The starting design is a 120-residue nanobody modelled against a myomesin-2-like protein from Amniota. The structures described here are predictions, and every effect on binding is computed from them rather than measured.

Target sequence: MRIGGSEEIAWMQICEPTEKDKGKYTFELFDGKDAHKRTIDLSGQAYDDAYAEFQRLKAAAFAEKNRGKVIGGLPDVVTIMEGKTLNLTCTVFGNPDPEVVWFKNEKLLELNDHYVVTLEQGKYASLIIKGVSSEDSGKYSINVKNKYGGEMVDVTVSVYKHGEELPDIKPAASGKARLIPADPAQEPAMSKPAKSGRK

Starting nanobody: DVQLVESGGGLVQAGGSLGLSCAASGTIRNIIVVGWYRQAPGKQREMVATSTRGGSTSYADSAKGRFTISRDNAKNTVYLQMNSLKPEDTAVYYCNYLDLDSVNEADDYWGQGTQVTVSS

Computed backbone of the complex, before any changes:
């Protein structure tokens, strides 16, 4: 518990509250002559609602910290000459280690002679497109997810032939990641268990 | 310039084992992925196994639990140990090196292939 104040404001903060923090709290203010008391009742439905909201925010912050993410290295737009082999490598994060899946135009990519997908050490994700043709142009997406959620990040790929003018390719948006929600099992409990399980 | 030489293919009975190797020679800059691919008659070439420079591996579903990719960096050689072989594994097997050329481009080197035939 933290307390503080100024000449006109007194406040307190309960950090990481528990059931034991329920109760009536009395603040005493001294004006140089007498103590003046005010009581705040931190029990009942209002406290239960605030406690539930705190637990929800705590769980959400933990999920946001640990969810699947693309940290860097993935460009918004790539141009490449026909016949070359494209390498898209980025750094990913997640705790636990994320699952990584690649899409082209919203369809799942499969491993074969043309596409190579790797994930090194749960950390370095690559999509390799061998011997690109004009049919390889399109929107590619990496999906990086674990049980706390994830994100999906797009790359626009434009394949050109020697001597062709490059098309003016721009993402429809600023290239922001599209968030993927956590699995439902990561939501906070809203009520105290009837069985209090020790550990 | 990189040259890849596969060896170890041949005829084997179903349930048997076979080890493939692929020796690389020439100037290699920065290998991102080495791998084994196969092509059965009338089918597209498909990935069998890949290994990154850091040793992370990936396998096709048909190969998981039966095949093992490994490498010997001192010899510039990549291996594929194939166990519990099935007639469906009959194909020409190719090794493949992806050698980084620039940030978004790689050189794609292939061997000539080695035939693996699994009889029932």
């Amino acid at each position: 518990m933290r307390i503080g104040g100024s000449e006109e404001i007194a406040w307190m903060q309960i950090c990481e509250p528990t059931e034991k923090d329920k109760g009536k709290y009395t603040f005493e203010l001294f004006d140089g002559k007498d103590a003046h008391k005010r009581t705040i009742d931190l029990s009942g439905q209002a406290y239960d609602d605030a406690y539930a909201e705190f637990q929800r925010l705590k769980a959400a912050a933990f999920a946001e910290k640990n969810r699947g993410k693309v940290i860097g290295g993935l460009p918004d737009v790539v141009t490449i000459m026909e016949g070359k082999t494209l390498n898209l490598t980025c750094t990913v994060f997640g705790n636990p280690d994320p699952e990584v899946v690649w899409f082209k135009n919203e369809k799942l990519l499969e491993l074969n002679d043309h596409y190579v997908v790797t994930l090194e050490q749960g950390k370095y994700a690559s999509l390799i497109i061998k011997g690109v043709s004009s049919e390889d142009s399109g929107k590619y997406s990496i999906n990086v997810k674990n049980k706390y959620g994830g994100e999906m990040v797009d790359v626009t790929v434009s394949v050109y032939k020697h001597g062709e003018e490059l098309p003016d390719i721009k993402p429809a948006a600023s290239g922001k990641a599209r968030l993927i929600p956590a699995d439902p099992a990561q939501e906070p409990a809203m009520s105290k268990p009837a069985k209090s399980g020790r550990k | 310039d990189v040259q890849l030489v596969e060896s170890g293919g041949g005829l084997v009975q179903a349930g048997g084992s076979l080890g493939l190797s692929c020796a690389a020679s020439g100037t290699i800059r920065n290998i991102i992925v080495v791998g084994w691919y196969r092509q059965a008659p009338g089918k597209q070439r498909e990935m069998v196994a890949t290994s990154t420079r850091g040793g992370s591996t990936s396998y096709a579903d048909s190969a998981k639990g039966r095949f093992t990719i490994s490498r010997d960096n001192a010899k510039n050689t990549v291996y594929l140990q194939m166990n519990s072989l099935k007639p469906e594994d009959t194909a020409v097997y190719y090794c493949n090196y992806l050698d980084l050329d620039s940030v978004n481009e790689a050189d794609d080197y292939w061997g000539q292939g080695t035939q693996v035939t699994v009889s029932s």

Residues are numbered sequentially along each chain, not by an antibody scheme, and target residues are labelled as such. The nanobody sits on a patch of strands and adjoining loops. In CDR3, Val103, Asn104 and Ala106 hydrogen-bond through their backbone to target Asn87 and Thr85, while Leu98 rests on target Ile128 and Lys130. Tyr37, Asn96, Asp108 and Trp110 also gather around target Lys130, and framework Arg45 forms a salt bridge with target Asp113. CDR2 lies over target Thr118, Glu120 and Gln121. Each variant is built on, and compared with, the best design so far, called the reference.

Ser58Ile changes a CDR2 residue that has no steady contact with the target. It is predicted to be harmful. The variant cannot be placed reliably on the target, and the contacts do not explain why.

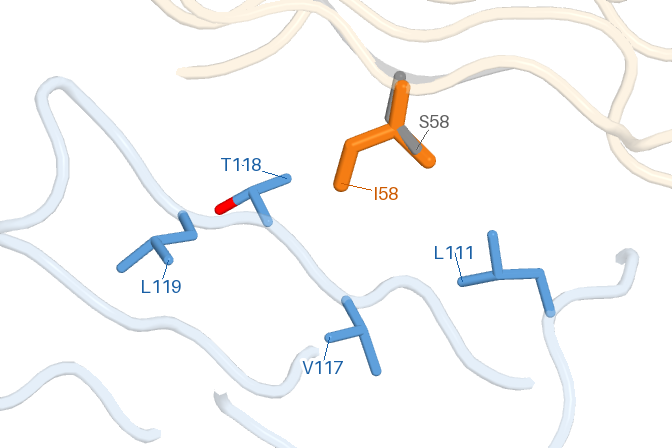
Ser58Ile laid onto the reference pose near target Leu111, Val117, Thr118 and Leu119, with the old side chain gray, the new one orange and the target blue. In every panel, a dashed line is a polar contact in that particular model; some don't hold up in repeat predictions, and the text doesn't count them.

Gly54Phe/Ser56Ile/Leu100Tyr alters two loops. The Gly54 backbone hydrogen-bonds to target Glu120, Ser56 touches that glutamate and bonds to the target Gln121 backbone, and Leu100 grazes target Asn87. The modelled interaction gets weaker, and no dependable binding mode emerges. Hydrophobic groups may suit the polar surface under CDR2 poorly, but the three effects cannot be separated.

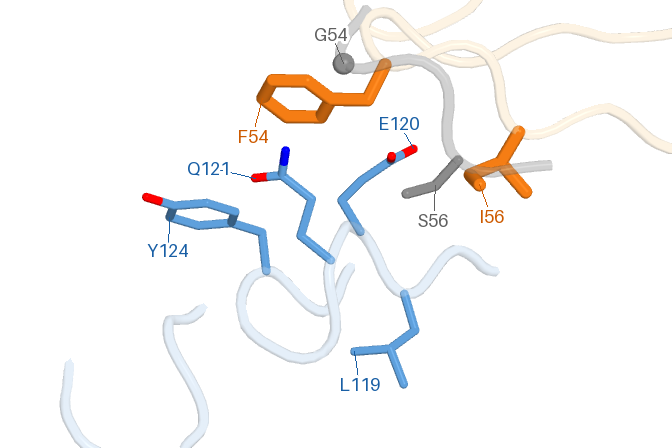
Gly54Phe and Ser56Ile with target Leu119, Glu120, Gln121 and Tyr124.

Arg53Lys keeps the positive charge of a CDR2 residue that only brushes target Glu120. The variant is predicted to bind more tightly and becomes the reference. Lys53 is just as peripheral, although Leu100 now packs against target Asn87. Any benefit is probably indirect, perhaps a small shift in how the loops settle.

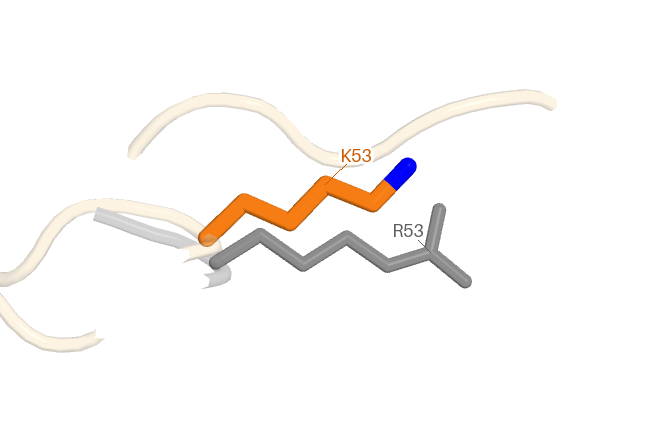
Arg53Lys, with no target residue close enough to be drawn.

Gly54Asp/Asn104Tyr replaces the glycine bonded to target Glu120 and a CDR3 asparagine that rests on target Val78 and hydrogen-bonds to the target Asn87 backbone. The pair is predicted to be strongly deleterious, leaving the placement of the nanobody uncertain. An aspartate beside target Glu120 could be repelled, and tyrosine cannot reproduce the bonding of an asparagine side chain.

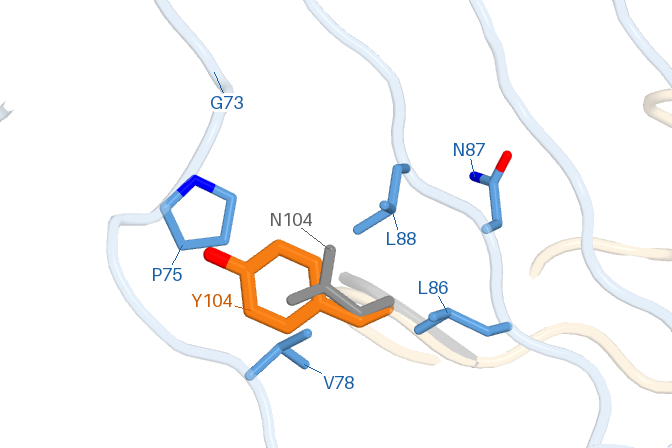
Asn104Tyr from the double variant, with target Gly73, Pro75, Val78, Leu86, Asn87 and Leu88.

Asn104Tyr is next made alone, at the same contact with target Val78 and Asn87. Predicted binding is much weaker, again without a reliable pose. The tyrosine is therefore enough to unsettle this reference, possibly because it gives up a hydrogen bond on which this design depends.

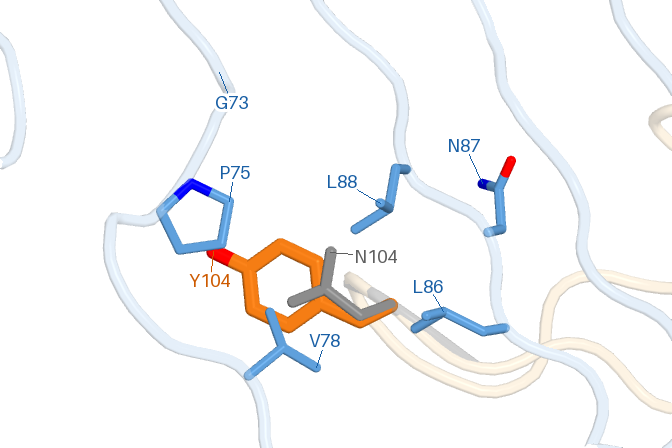
Asn104Tyr alone, with target Gly73, Pro75, Val78, Leu86, Asn87 and Leu88.

Gly55Tyr/Leu98His changes a CDR2 glycine at the fringe of target Glu120 and the leucine lying on target Ile128 and Lys130. The combination is predicted to be very harmful, and the model finds no convincing arrangement. Histidine may be a poor substitute for a nonpolar contact, or the CDR2 turn may need the flexibility of glycine.

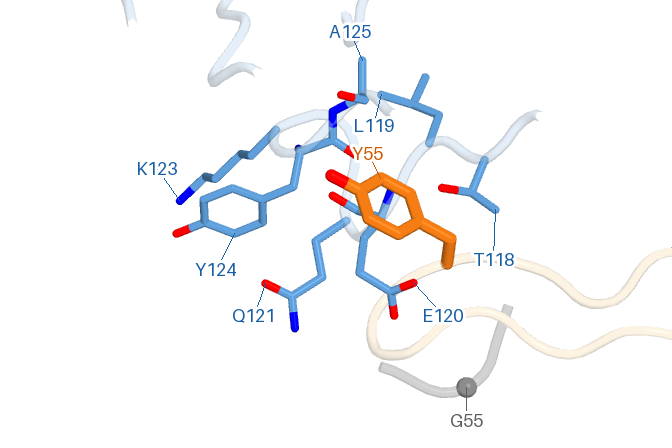
Gly55Tyr laid onto the reference pose, with target Thr118 to Gln121 and Lys123 to Ala125.

Ile32Lys/Gly54Asp/Asn104Tyr combines the earlier pair, at the contacts with target Glu120, Val78 and Asn87, with a change to a CDR1 isoleucine that barely reaches target Asn87 and Ile128. The modelled interaction gets stronger, and all three changes are carried forward. Lys32 hydrogen-bonds to target Thr89 and Ser126 and forms a salt bridge with target Glu120. Asp54 bonds to target Gln121 despite lying near the like charge of target Glu120. Tyr104 keeps the backbone pairing with target Asn87 and covers target Pro75 as well as Val78.

Because Gly54Asp/Asn104Tyr fares so badly on the same reference, Ile32Lys is what makes the difference. Its long, charged side chain probably supplies an anchor that lets the other two be accommodated, and it may offset the repulsion between the acids.

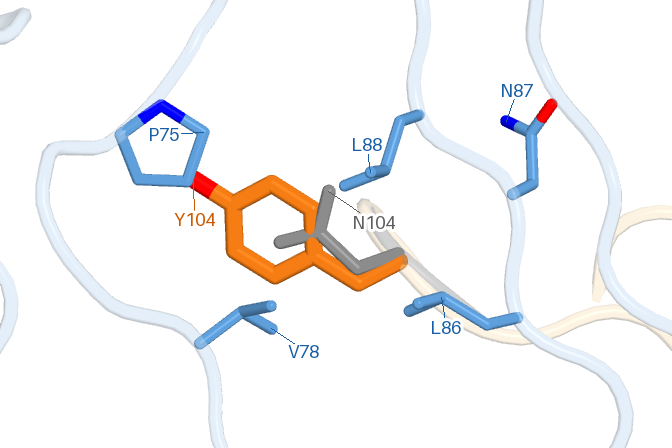
Asn104Tyr from the triple variant, with target Pro75, Val78, Leu86, Asn87 and Leu88.

Asn96Ser/Asp108His alters two partners of target Lys130, the first hydrogen-bonded to it and the second packed against it. This variant is predicted to bind much more weakly and has no well-defined pose. Serine may be too short to reach the lysine, and histidine removes a complementary negative charge.

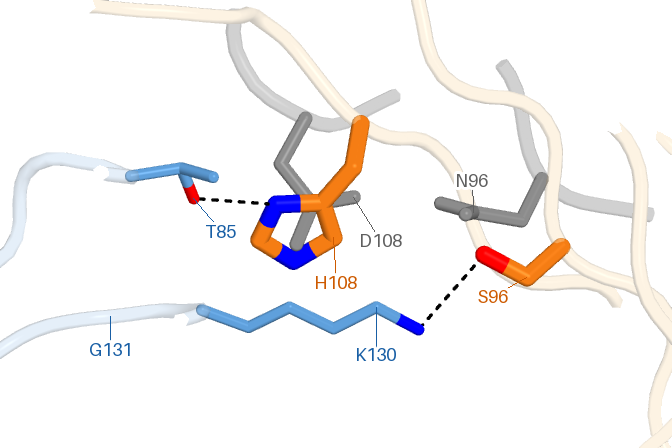
Asn96Ser and Asp108His with target Thr85, Lys130 and Gly131.

Lys32Tyr/Glu105Ser replaces the lysine that links target Thr89, Ser126 and Glu120, along with a glutamate resting on target Ile80. The predicted effect is highly deleterious, and the complex cannot be modelled with confidence. Loss of the lysine's charge is a plausible cause, though the shorter side chain at position 105 may contribute.

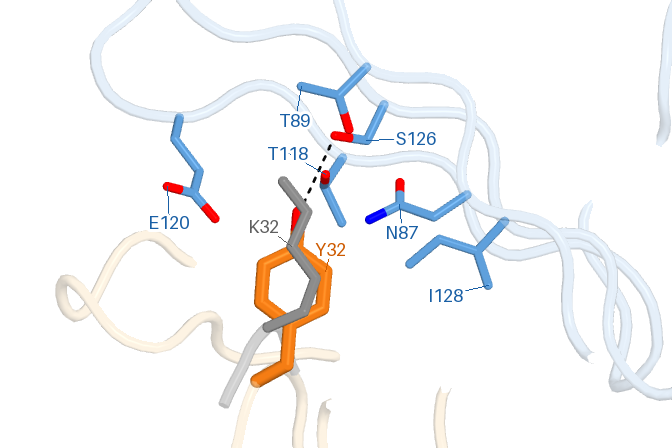
Lys32Tyr with target Asn87, Thr89, Thr118, Glu120, Ser126 and Ile128.

Lys32His/Asp54Lys/Tyr104Gln revisits the lysine's polar network, the aspartate against target Glu120 and Gln121, and the ring on target Pro75 and Val78. The modelled interaction gets far weaker. His32 makes no steady contact, and Gln104 keeps target Val78 and the backbone pairing but loses target Pro75. Leu100 shifts from target Asn87 to Ile128. Lys54 packs on target Glu120 and Gln121 and bonds to the glutamate through its backbone, but forms no salt bridge. A positive charge in CDR2 apparently cannot make up for what is lost at positions 32 and 104.

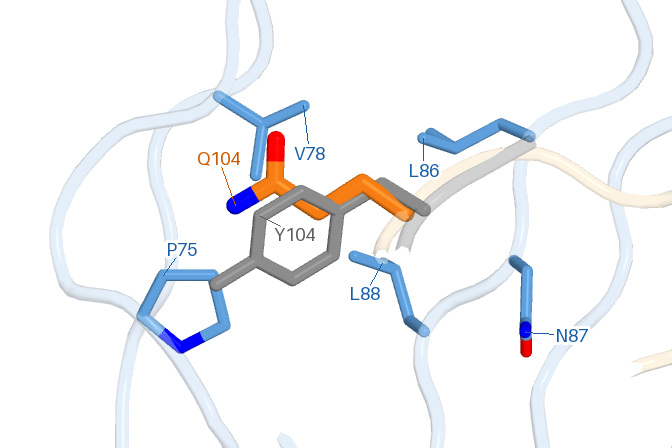
Tyr104Gln with target Pro75, Val78, Leu86, Asn87 and Leu88.

Leu98His/Leu100Val changes the CDR3 leucine on target Ile128 and Lys130 and the one on target Asn87. It is predicted to be severely harmful, with no trustworthy placement. Both variants containing His98 fare badly, which suggests a need for leucine's nonpolar surface, although neither isolates that change.

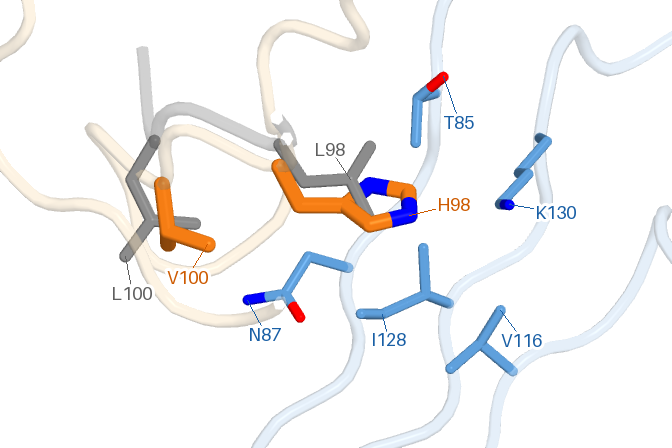
Leu98His and Leu100Val with target Thr85, Asn87, Val116, Ile128 and Lys130.

Tyr104Ile/Ala106Gly/Asp108Glu alters the ring on target Pro75 and Val78, the alanine paired with the target Thr85 backbone, and the acid beside target Lys130. Binding is predicted to be much weaker. Yet the backbone pairing survives, Glu108 forms a salt bridge with target Lys130, Val103 bonds to target Asn87, and Leu100 reaches target Ile128. These gains may be outweighed because Ile104 no longer covers target Pro75 and glycine makes the paired segment more flexible.

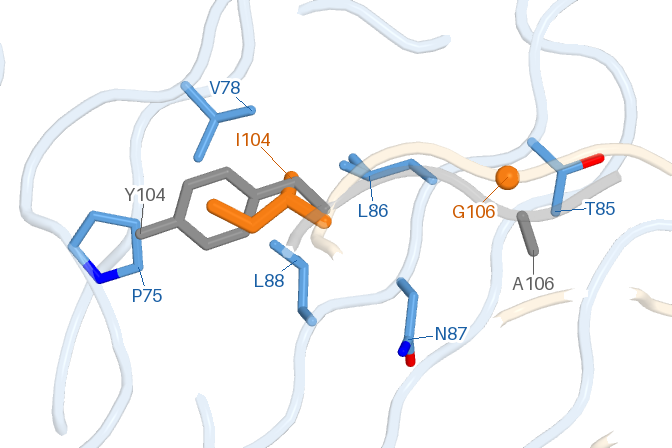
Tyr104Ile and Ala106Gly with target Pro75, Val78, Thr85, Leu86, Asn87 and Leu88.

Ile28Leu/Ala106Leu changes a CDR1 residue with no steady target contact and the alanine whose backbone pairs with target Thr85. The pair is predicted to be beneficial and joins the reference. Leu106 keeps the backbone bond and adds packing against target Thr85, Asn87 and Ile128. Lys32 now packs on target Asn87, while Leu100 ceases to. Leu28 stays away from the interface, so better filling of space by Leu106 is the likelier explanation, though it is not tested alone.

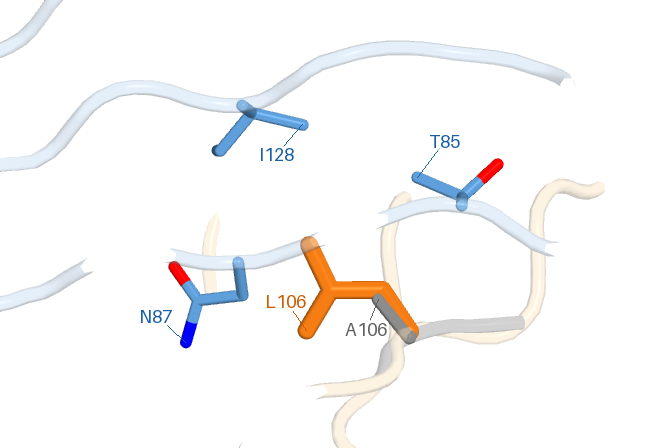
Ala106Leu with target Thr85, Asn87 and Ile128.

Lys53Arg restores the original residue at a position that just grazes target Glu120. The change is predicted to be neutral, and the reference keeps Lys53. The arginine makes equally little contact, so the earlier advantage of lysine seems to depend on the surrounding design.

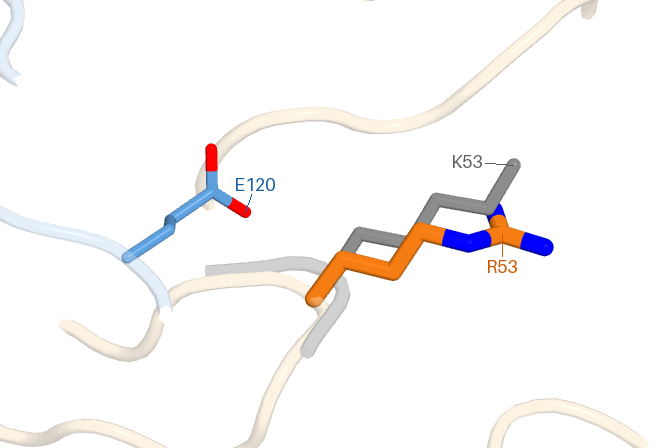
Lys53Arg with target Glu120.

Leu98Thr puts a smaller, more polar side chain in place of the leucine packed on target Ile128. The modelled interaction gets much weaker. Thr98 loses that contact and only skims target Lys130, and Lys32 no longer packs on target Asn87. Arg45 regains a salt bridge with target Asp113 and Asp108 packs on target Lys130, without compensating. This single change supports the inference from the histidine variants that position 98 needs nonpolar bulk.

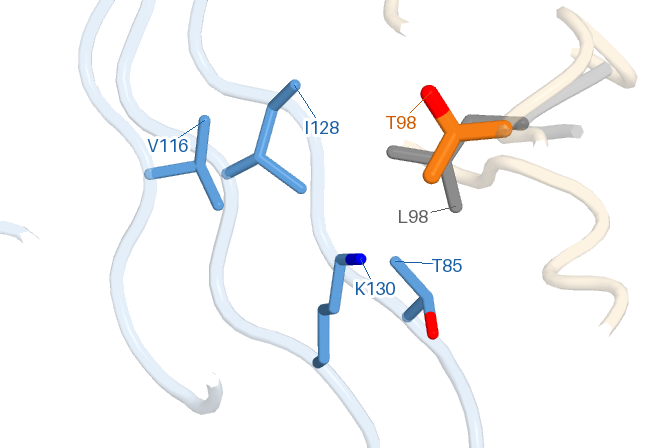
Leu98Thr with target Thr85, Val116, Ile128 and Lys130.

Val33Phe/Ser56Val/Glu105Arg changes a valine on target Val116, a serine loosely bordering target Leu119 to Gln121, and a glutamate on target Ile80 and Lys84. The variant is predicted to bind far more weakly, and its position on the target is unresolved. Phenylalanine may crowd the interface and arginine may be repelled by target Lys84, but no single change can be blamed.

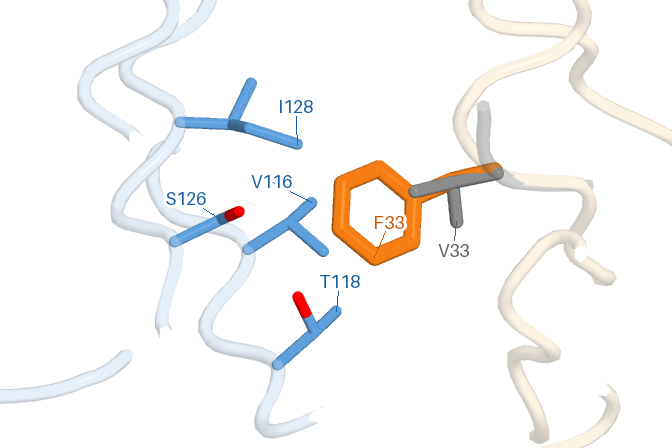
Val33Phe laid onto the reference pose, with target Val116, Thr118, Ser126 and Ile128.

The best design overall carries Ile28Leu/Ile32Lys/Arg53Lys/Gly54Asp/Asn104Tyr/Ala106Leu. It is predicted to bind much more tightly than the starting nanobody, although its modelled interface is only moderately certain.

Final sequence: DVQLVESGGGLVQAGGSLGLSCAASGTLRNIKVVGWYRQAPGKQREMVATSTKDGSTSYADSAKGRFTISRDNAKNTVYLQMNSLKPEDTAVYYCNYLDLDSVYELDDYWGQGTQVTVSS

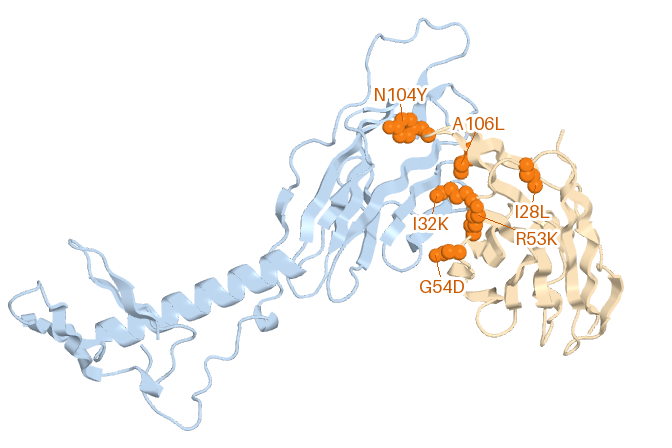
The whole final complex, with the target pale blue, the nanobody pale orange and the side chains that differ from the start as orange spheres.

Against this target, the predictions favor a CDR3 whose backbone pairs with target Asn87 and Thr85 at positions 104 and 106, reinforced by nonpolar packing. Leucines at 98 and 106 cover target Ile128, and Val33 meets target Val116. Tyrosine at 104 spans target Pro75 and Val78, but is favored only in designs that also have Lys32. That lysine appears to be the main polar anchor. It hydrogen-bonds to target Thr89 and Ser126, though its salt bridge with target Glu120 is not evident in the final model.

Around this core, the favored designs keep Asn96 and Asp108 at target Lys130, Glu105 by target Ile80 and Lys84, and Thr52 and Asp54 against the stretch from target Thr118 to Gln121. Position 53 accepts either lysine or arginine in the final background. The clearest things to avoid are a small polar residue at 98, isoleucine at 58, and Tyr104 without Lys32. On the weaker evidence of combined changes, the predictions also disfavor replacing Lys32 with a ring, adding hydrophobic bulk at 54 to 56, placing glycine at 106, and removing the acids that face the target's lysines.